# Fitting an antibody to a polar helix on a DUF4936 protein

A glutamate juts from a helix of the target, a DUF4936 domain-containing protein from unclassified Betaproteobacteria. In the starting design, an antibody Fv, it met a lysine, a serine and a cluster of hydrophobic side chains. All structures and outcomes here are computed predictions, untested by experiment.

Target sequence: MNYYVYYKLDPQAVLVARSRINELFEKIQQQFGVQGRWMRRRDDPTTYMEVYEGVKDETAFEAVMATEGPAVAPNRRLERFVSA

Starting antibody: VH: EVQLVESGGGLVQPGGSLRLSCAASGFTVYSYSIHWVRQAPGKGLEWVAKIHPGFGLIYYADSVKGRFTISADTSKNTAYLQMNSLRAEDTAVYYCSRFLFTRSGGSGVYWGQGTLVTVSS VL: DIQMTQSPSSLSASVGDRVTITCRASQDISTSLAWYQQKPGKAPKLLIYSADYLQSGVPSRFSGSRSGTDFTLTISSLQPEDFATYYCQQNYNIRAYTFGQGTKVEIK

Structure prediction before any mutation:
Amino acid sequence: MNYYVYYKLDPQAVLVARSRINELFEKIQQQFGVQGRWMRRRDDPTTYMEVYEGVKDETAFEAVMATEGPAVAPNRRLERFVSA
Amino acid sequence: EVQLVESGGGLVQPGGSLRLSCAASGFTVYSYSIHWVRQAPGKGLEWVAKIHPGFGLIYYADSVKGRFTISADTSKNTAYLQMNSLRAEDTAVYYCSRFLFTRSGGSGVYWGQGTLVTVSS
Amino acid sequence: DIQMTQSPSSLSASVGDRVTITCRASQDISTSLAWYQQKPGKAPKLLIYSADYLQSGVPSRFSGSRSGTDFTLTISSLQPEDFATYYCQQNYNIRAYTFGQGTKVEIK
């Protein structure tokens, strides 16, 4: 399963979020073997996206994201994609 | 295959210094956390330090803060533990390790063979 | 740092006995606990990860369980090769992966 998680961040929250995203990516790598990527929308620089591809244990991944994700940003939207 | 090989252990006097090396193969040190874990003779396992070079994450156990420095040279695919102001209680076998506890395909937990550090007069 | 209190520190048992070893975490660690077996002169061997997932190649007589912050390793029928020292390790806090003090399992 491929996961895309997006939200908006106020500019003042970005430094804290950057510190927290590296720890979240470490935790996801440690538990799922997946390398996260953090991206910013080019045409709306307040919108950010986390990308996690090739996740096999979907139930466990979604549980960790619900618990740990809010430390990075509030109001997170999670989308699930498979190959077309 | 993933391998971790420690080196640099030996006999050192109290107050002395020693640098341990952890040479990695089968994965890129830049992309993973490397841990140091030590075990004093007849004692339990003690986590010492961690580095994740790609995320800039470095953490130490309280027992070694200010005396030990963990680092990595990604061009040599090697992590290091610089140990300064050594004490008798630092006498141990030092392991380097990579810990991945993935449910999908089993764990990627790897340990080196260990290198002995003896701090004695 | 998260403290892991492991008990007992040692135990004596006979082949065929049921053995239980416990670890208590000083705070909630979810299921982020591993169990290791170590024999003299060797690096630790992973037995259980994520509290109750059996590592590949480990005999099914080994099992793990969790109740809140209390974790248990069980050996259902002790074998001669199981005389070793056992450690728990929390891996919930990525800032420090702390170990329990260890439990030495000896022949009675």

Antibody residues are marked HC (heavy chain) or LC (light chain) and numbered sequentially along each chain. Unmarked residues belong to the target.

## 1. HC Ser104 to Gly, LC Ile94 to Gly

HC Ser104 rested against Lys56, and LC Ile94 lay across Glu23, Glu26 and Lys27. In this mutant, predicted recognition of the target was far poorer. The antibody docked differently, with the HC Gly104 backbone hydrogen-bonding to Arg18 and LC Gly94 grazing Gln29 and Gln30. Glycine removes packing and loosens loops, either of which could have unsettled the original fit.

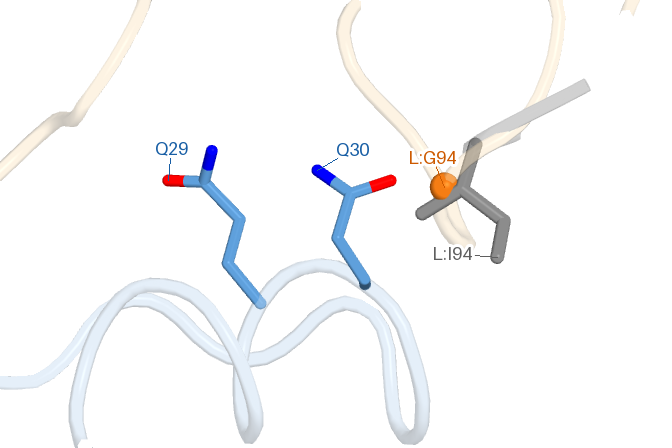
LC Ile94 (gray) to Gly (orange) near target Gln29 and Gln30 (blue), with the old antibody overlaid on the new pose. Here and below, any dashes link polar atoms that lie close in one sampled model; only those that persist from model to model count as bonds in the text.

## 2. HC Gly54 to Gln

HC Gly54, in CDR-H2, had no lasting contact with the target. With glutamine there, the antibody was predicted to bind more tightly, and this became the best design so far. The new side chain only brushed Gln35, while LC Arg95 no longer sat near the like-charged Arg20. Reduced repulsion may have helped, but the contacts offered no firm explanation.

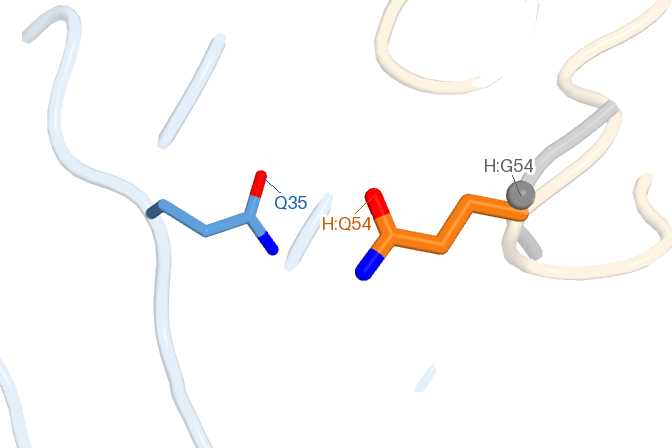
HC Gly54 to Gln, with target Gln35.

## 3. HC Tyr32 to Val, HC Ser33 to Phe

In CDR-H1, HC Tyr32 leaned on Gln29 and HC Ser33 hydrogen-bonded to Glu26. Modelled binding worsened sharply when both were replaced, and no reliable docking emerged. Phenylalanine cannot supply serine's hydrogen bond, and valine lacks tyrosine's reach, so either could have been responsible.

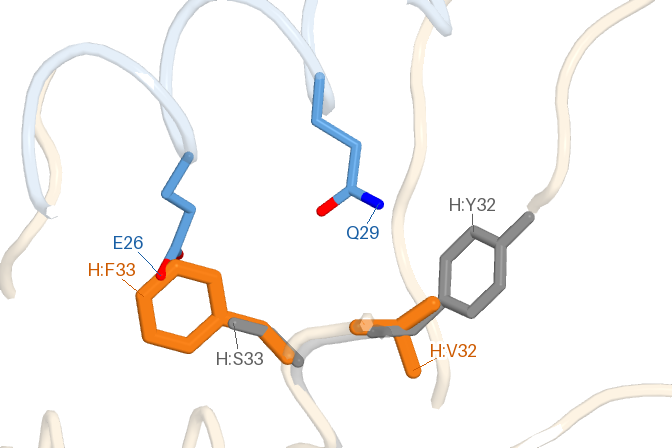
HC Tyr32 to Val and HC Ser33 to Phe, overlaid on the earlier pose beside target Glu26 and Gln29.

## 4. HC Ser31 to Asn, HC Thr102 to Ser

The HC Ser31 backbone hydrogen-bonded to Gln29, while HC Thr102, in CDR-H3, touched Phe32 and bonded to its backbone. Predicted recognition was intact but no better, and neither substitution was kept. Those contacts all survived, probably because one needed only backbone and serine preserved threonine's hydroxyl.

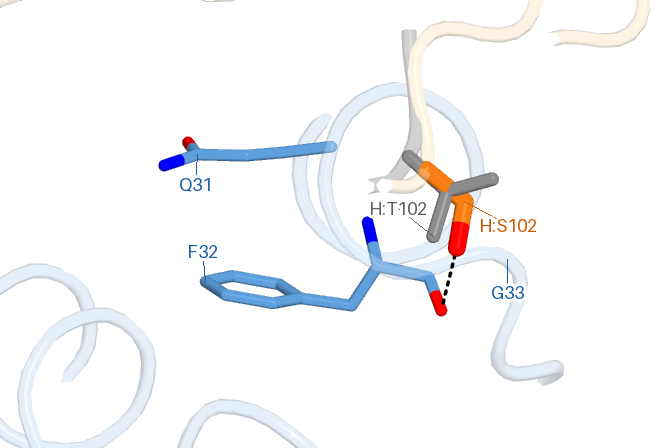
HC Thr102 to Ser, with target Gln31, Phe32 and Gly33.

## 5. HC Ser104 to Lys, HC Gly105 to Arg

Further along CDR-H3, HC Ser104 touched Lys56, and HC Gly105 had no regular partner. Once both were substituted, the antibody was expected to bind more tightly, making this the best design so far. HC Lys104 lay against Lys56 and Asp57, and HC Arg105 hydrogen-bonded to the backbones of Phe32 and Gly54. Longer reach and positive charge near Asp57 plausibly helped, though neither substitution was tested alone.

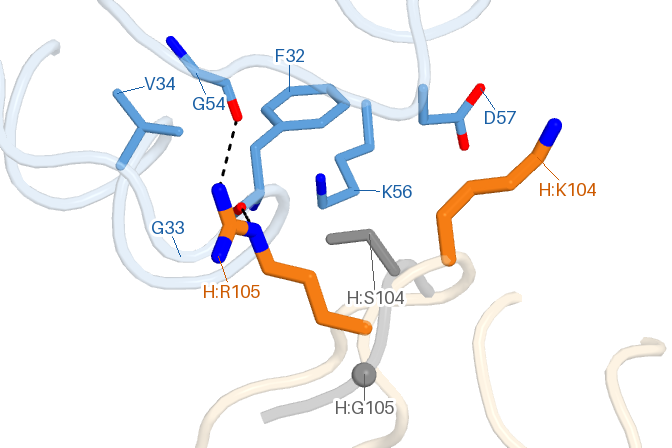
HC Ser104 to Lys and HC Gly105 to Arg, with target Phe32, Gly54, Lys56 and Asp57.

## 6. HC Ser33 to Gln, HC Thr102 to Ala

HC Ser33 hydrogen-bonded to Glu26, and HC Thr102 sat against Phe32. This pair made computed binding much worse. HC Ala102 still touched Phe32, but HC Gln33 pressed against Glu26 and bonded to Gln30 instead. HC His52 picked up Glu26, while LC Ile94 lost Glu26 and Lys27. The longer glutamine may have crowded this patch.

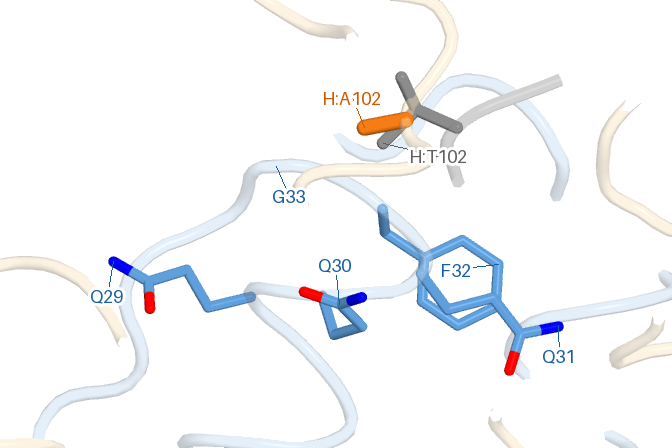
HC Thr102 to Ala, with target Gln29 through Gly33.

## 7. HC Leu57 to Glu, LC Ile94 to Leu

HC Leu57 covered Asn22, Glu23 and Glu26, and LC Ile94 spanned Glu23, Glu26 and Lys27. In this mutant, modelled recognition was far poorer. HC Glu57 brought negative charge close to Glu26, and LC Leu94 lost Glu23. Nearby hydrogen bonds to Asn22, Glu23 and Lys27 also disappeared. Repulsion seemed the likeliest cause, although the light-chain substitution may have contributed.

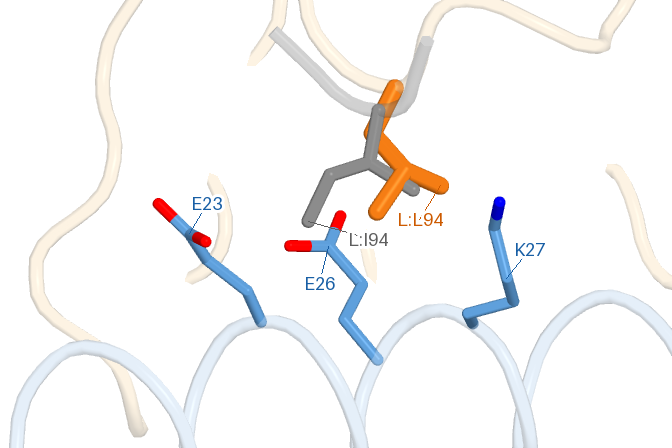
LC Ile94 to Leu, with target Glu23, Glu26 and Lys27.

## 8. LC Tyr97 to Phe

LC Tyr97, in CDR-L3, only skimmed Glu26 and Gln30. With phenylalanine, the antibody was predicted to bind as before, so tyrosine stayed. The new ring settled against Gln30, suggesting that the hydroxyl added little.

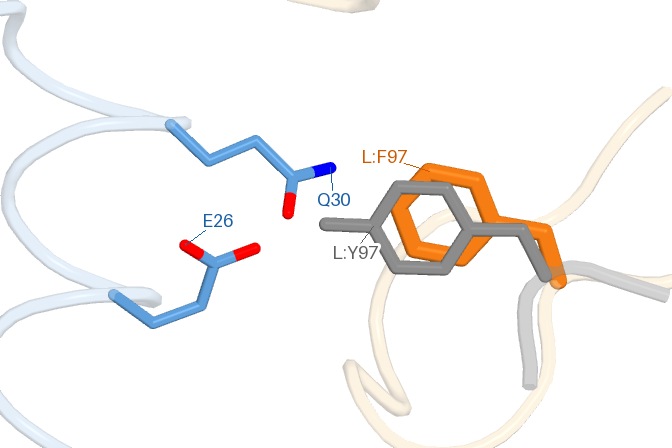
LC Tyr97 to Phe, with target Glu26 and Gln30.

## 9. HC Phe99 to Thr, HC Thr102 to His

HC Phe99 made glancing contact with Gln30, and HC Thr102 rested on Phe32. Predicted binding worsened with these substitutions. HC Thr99 still grazed Gln30, while HC His102 spread over Gln31, Phe32 and Gly33. Histidine may have been too bulky, or the lost phenylalanine may have supported the loop.

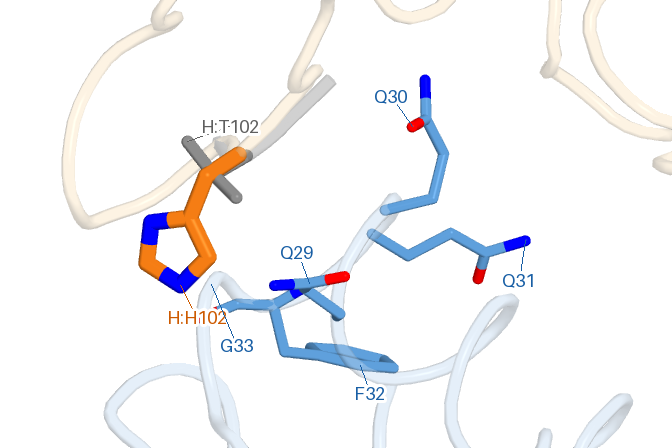
HC Thr102 to His, with target Gln29 through Gly33.

## 10. HC Lys50 to Phe, LC Asn91 to Lys

HC Lys50 formed a salt bridge with Glu26, and LC Asn91 hydrogen-bonded to Gln30. Computed recognition was far poorer in this mutant, which could not be placed on the target with confidence. Depriving Glu26 of its counter-charge was a plausible cause, as was fitting a long lysine beside Gln30.

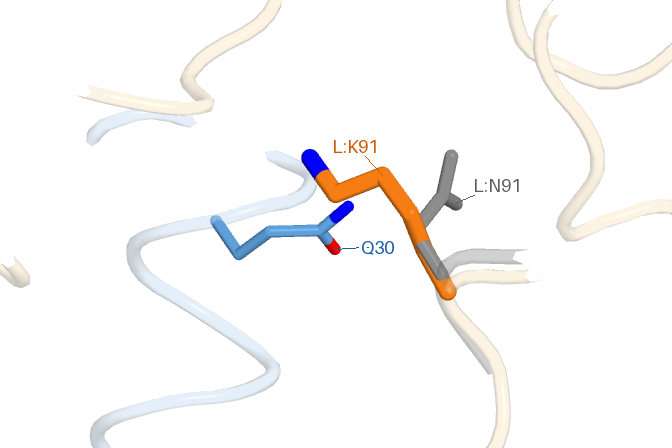
LC Asn91 to Lys, overlaid on the earlier pose beside target Gln30.

## 11. HC Phe55 to Asn

HC Phe55 nestled against Asn22, Phe25 and Glu26, its backbone hydrogen-bonding to Asn22. With asparagine, the antibody was expected to bind about as well, and the substitution was set aside. The backbone bond persisted, and HC Asn55, HC His52 and HC Gln54 all engaged Gln35. These contacts may have offset the lost aromatic packing.

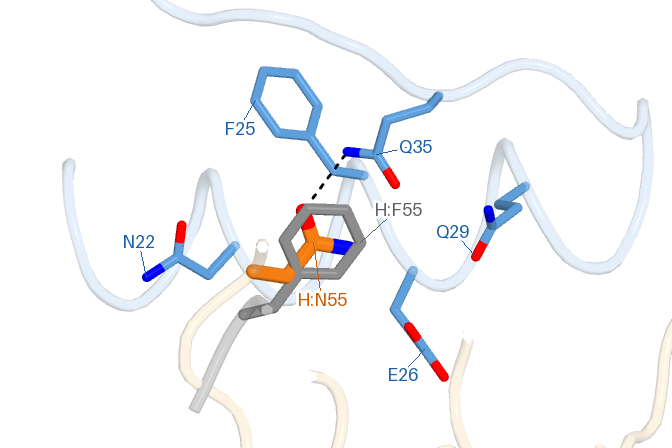
HC Phe55 to Asn, with target Asn22, Phe25, Glu26 and Gln35.

## 12. HC Ser31 to Arg, HC Ser33 to Asp

HC Ser31 bonded to Gln29 through its backbone, and HC Ser33 to Glu26 through its hydroxyl. Replacing both weakened predicted binding greatly and left no trustworthy model of the complex. Aspartate probably repelled Glu26, though a cost from arginine could not be excluded.

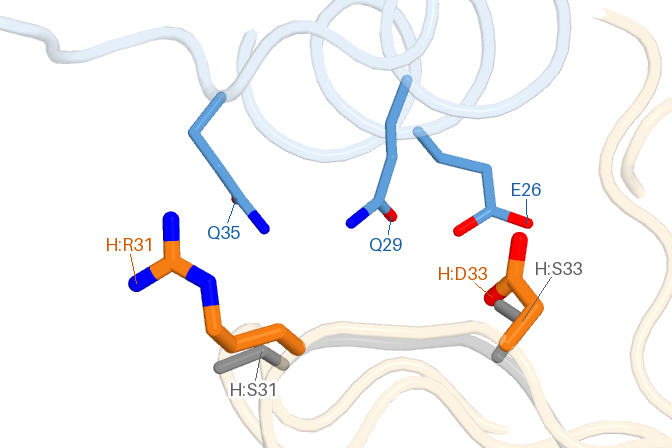
HC Ser31 to Arg and HC Ser33 to Asp, overlaid on the earlier pose beside target Glu26, Gln29 and Gln35.

## 13. HC Thr102 to Asn

HC Thr102, which touched Phe32, was changed alone. Modelled recognition was poorer, even though HC Asn102 contacted Gln31 and Phe32 and hydrogen-bonded to the Phe32 backbone. The contacts did not explain the loss, but together with the histidine mutant it suggested limited room here.

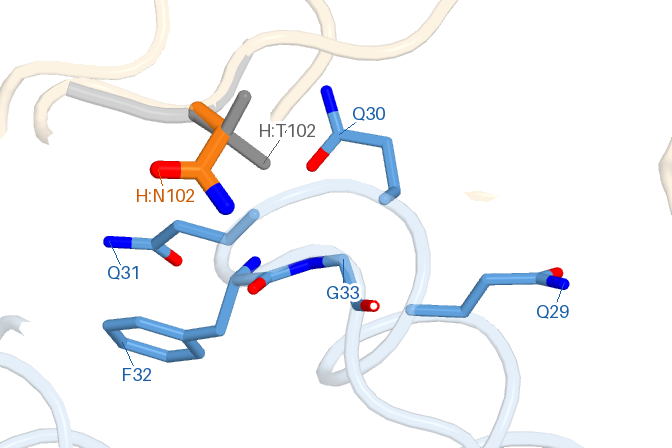
HC Thr102 to Asn, with target Gln29 through Gly33.

## 14. HC Ser31 to Ile

HC Ser31 used its backbone to hold Gln29. With isoleucine in its place, the antibody was predicted to bind more loosely. The hydrogen bond remained, leaving the cause unclear. A branched hydrophobic side chain may suit these polar surroundings less than serine or asparagine does.

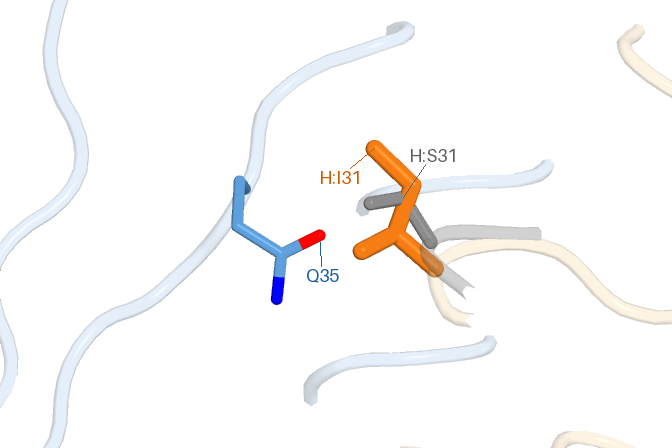
HC Ser31 to Ile, with target Gln35.

## 15. HC Leu100 to Ile, HC Thr102 to Ala

HC Leu100 lay against Gln29 and Gln30, and HC Thr102 against Phe32. Computed binding improved, and this mutant became the best design so far. HC Ile100 kept only Gln29, and HC Ala102 kept Phe32. The loop may have fitted more comfortably, though neither substitution could be credited alone. Alanine's presence here also pointed to HC Gln33 as the likelier problem in mutant 6.

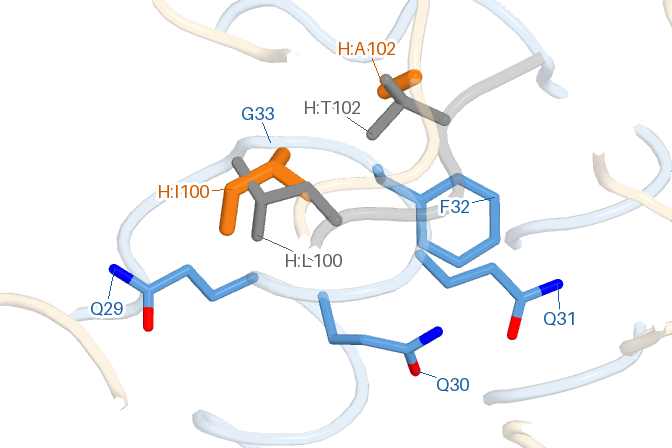
HC Leu100 to Ile and HC Thr102 to Ala, with target Gln29 through Gly33.

## 16. HC Ser31 to Asn, HC Phe55 to Asn

The HC Ser31 backbone now bonded to Gln29 and Gln35, while HC Phe55 covered Asn22, Phe25 and Glu26. Predicted recognition was about the same, and the pair was not kept. HC Asn31 retained only Gln29, and HC Asn55 gained hydrogen bonds to Glu26 and Gln35. HC His52 switched from Gln29 to Glu26. Gains and losses apparently balanced.

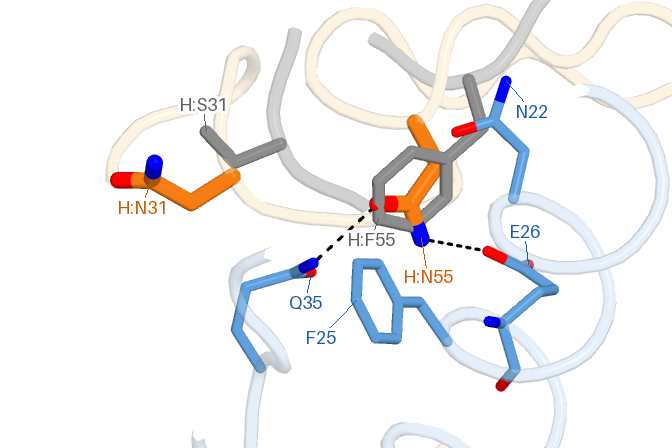
HC Ser31 to Asn and HC Phe55 to Asn, with target Asn22, Phe25, Glu26 and Gln35.

## What this target wants

The best design overall was mutant 15, predicted to bind far better than the start. It carried HC Gly54 to Gln, HC Leu100 to Ile, HC Thr102 to Ala, HC Ser104 to Lys and HC Gly105 to Arg.

Final antibody: VH: EVQLVESGGGLVQPGGSLRLSCAASGFTVYSYSIHWVRQAPGKGLEWVAKIHPQFGLIYYADSVKGRFTISADTSKNTAYLQMNSLRAEDTAVYYCSRFIFARKRGSGVYWGQGTLVTVSS VL: DIQMTQSPSSLSASVGDRVTITCRASQDISTSLAWYQQKPGKAPKLLIYSADYLQSGVPSRFSGSRSGTDFTLTISSLQPEDFATYYCQQNYNIRAYTFGQGTKVEIK

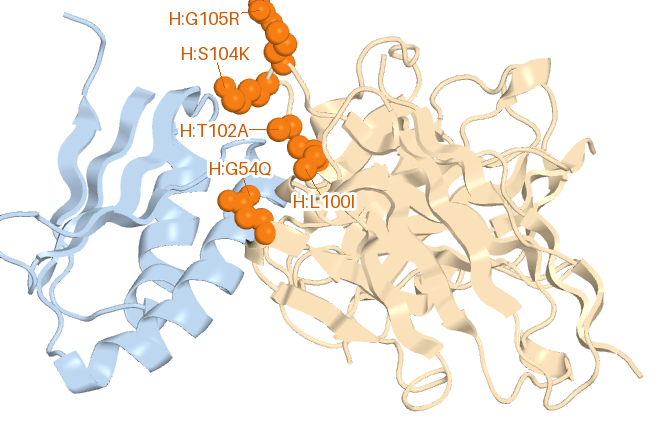
The final complex, with the target pale blue, the antibody pale orange and the substituted side chains as orange spheres.

The predictions favored positive charges and hydrogen-bond donors facing the helix's glutamates: HC Lys50 and HC Ser33 for Glu26, and LC Arg95 and HC Tyr59 for Glu23, with hydrophobic HC Leu57 and LC Ile94 alongside. Further along, Gln29 and Gln30 took hydrogen bonds from HC His52, LC Asn91 and the backbones of HC Ser31 and HC Phe101, with packing from HC Tyr32 and HC Ile100.

Beyond the helix, the models preferred a small residue at HC 102 and long, positive side chains at HC 104 and HC 105. That pair's partners varied: in the final complex, HC Lys104 lay on Gly33 and Val34, HC Arg105 had no steady contact, and LC Tyr53 bonded to Asp57. Glutamine was favored over glycine at HC 54, while HC 55 accepted phenylalanine or asparagine.

The predictions argued against isoleucine at HC 31 and side chains larger than threonine at HC 102. On the less certain evidence of paired substitutions, they also disfavored negative charge near Glu26, bulk at HC 33, glycine in place of packing side chains, and loss of the polar partners of Glu26 and Gln30.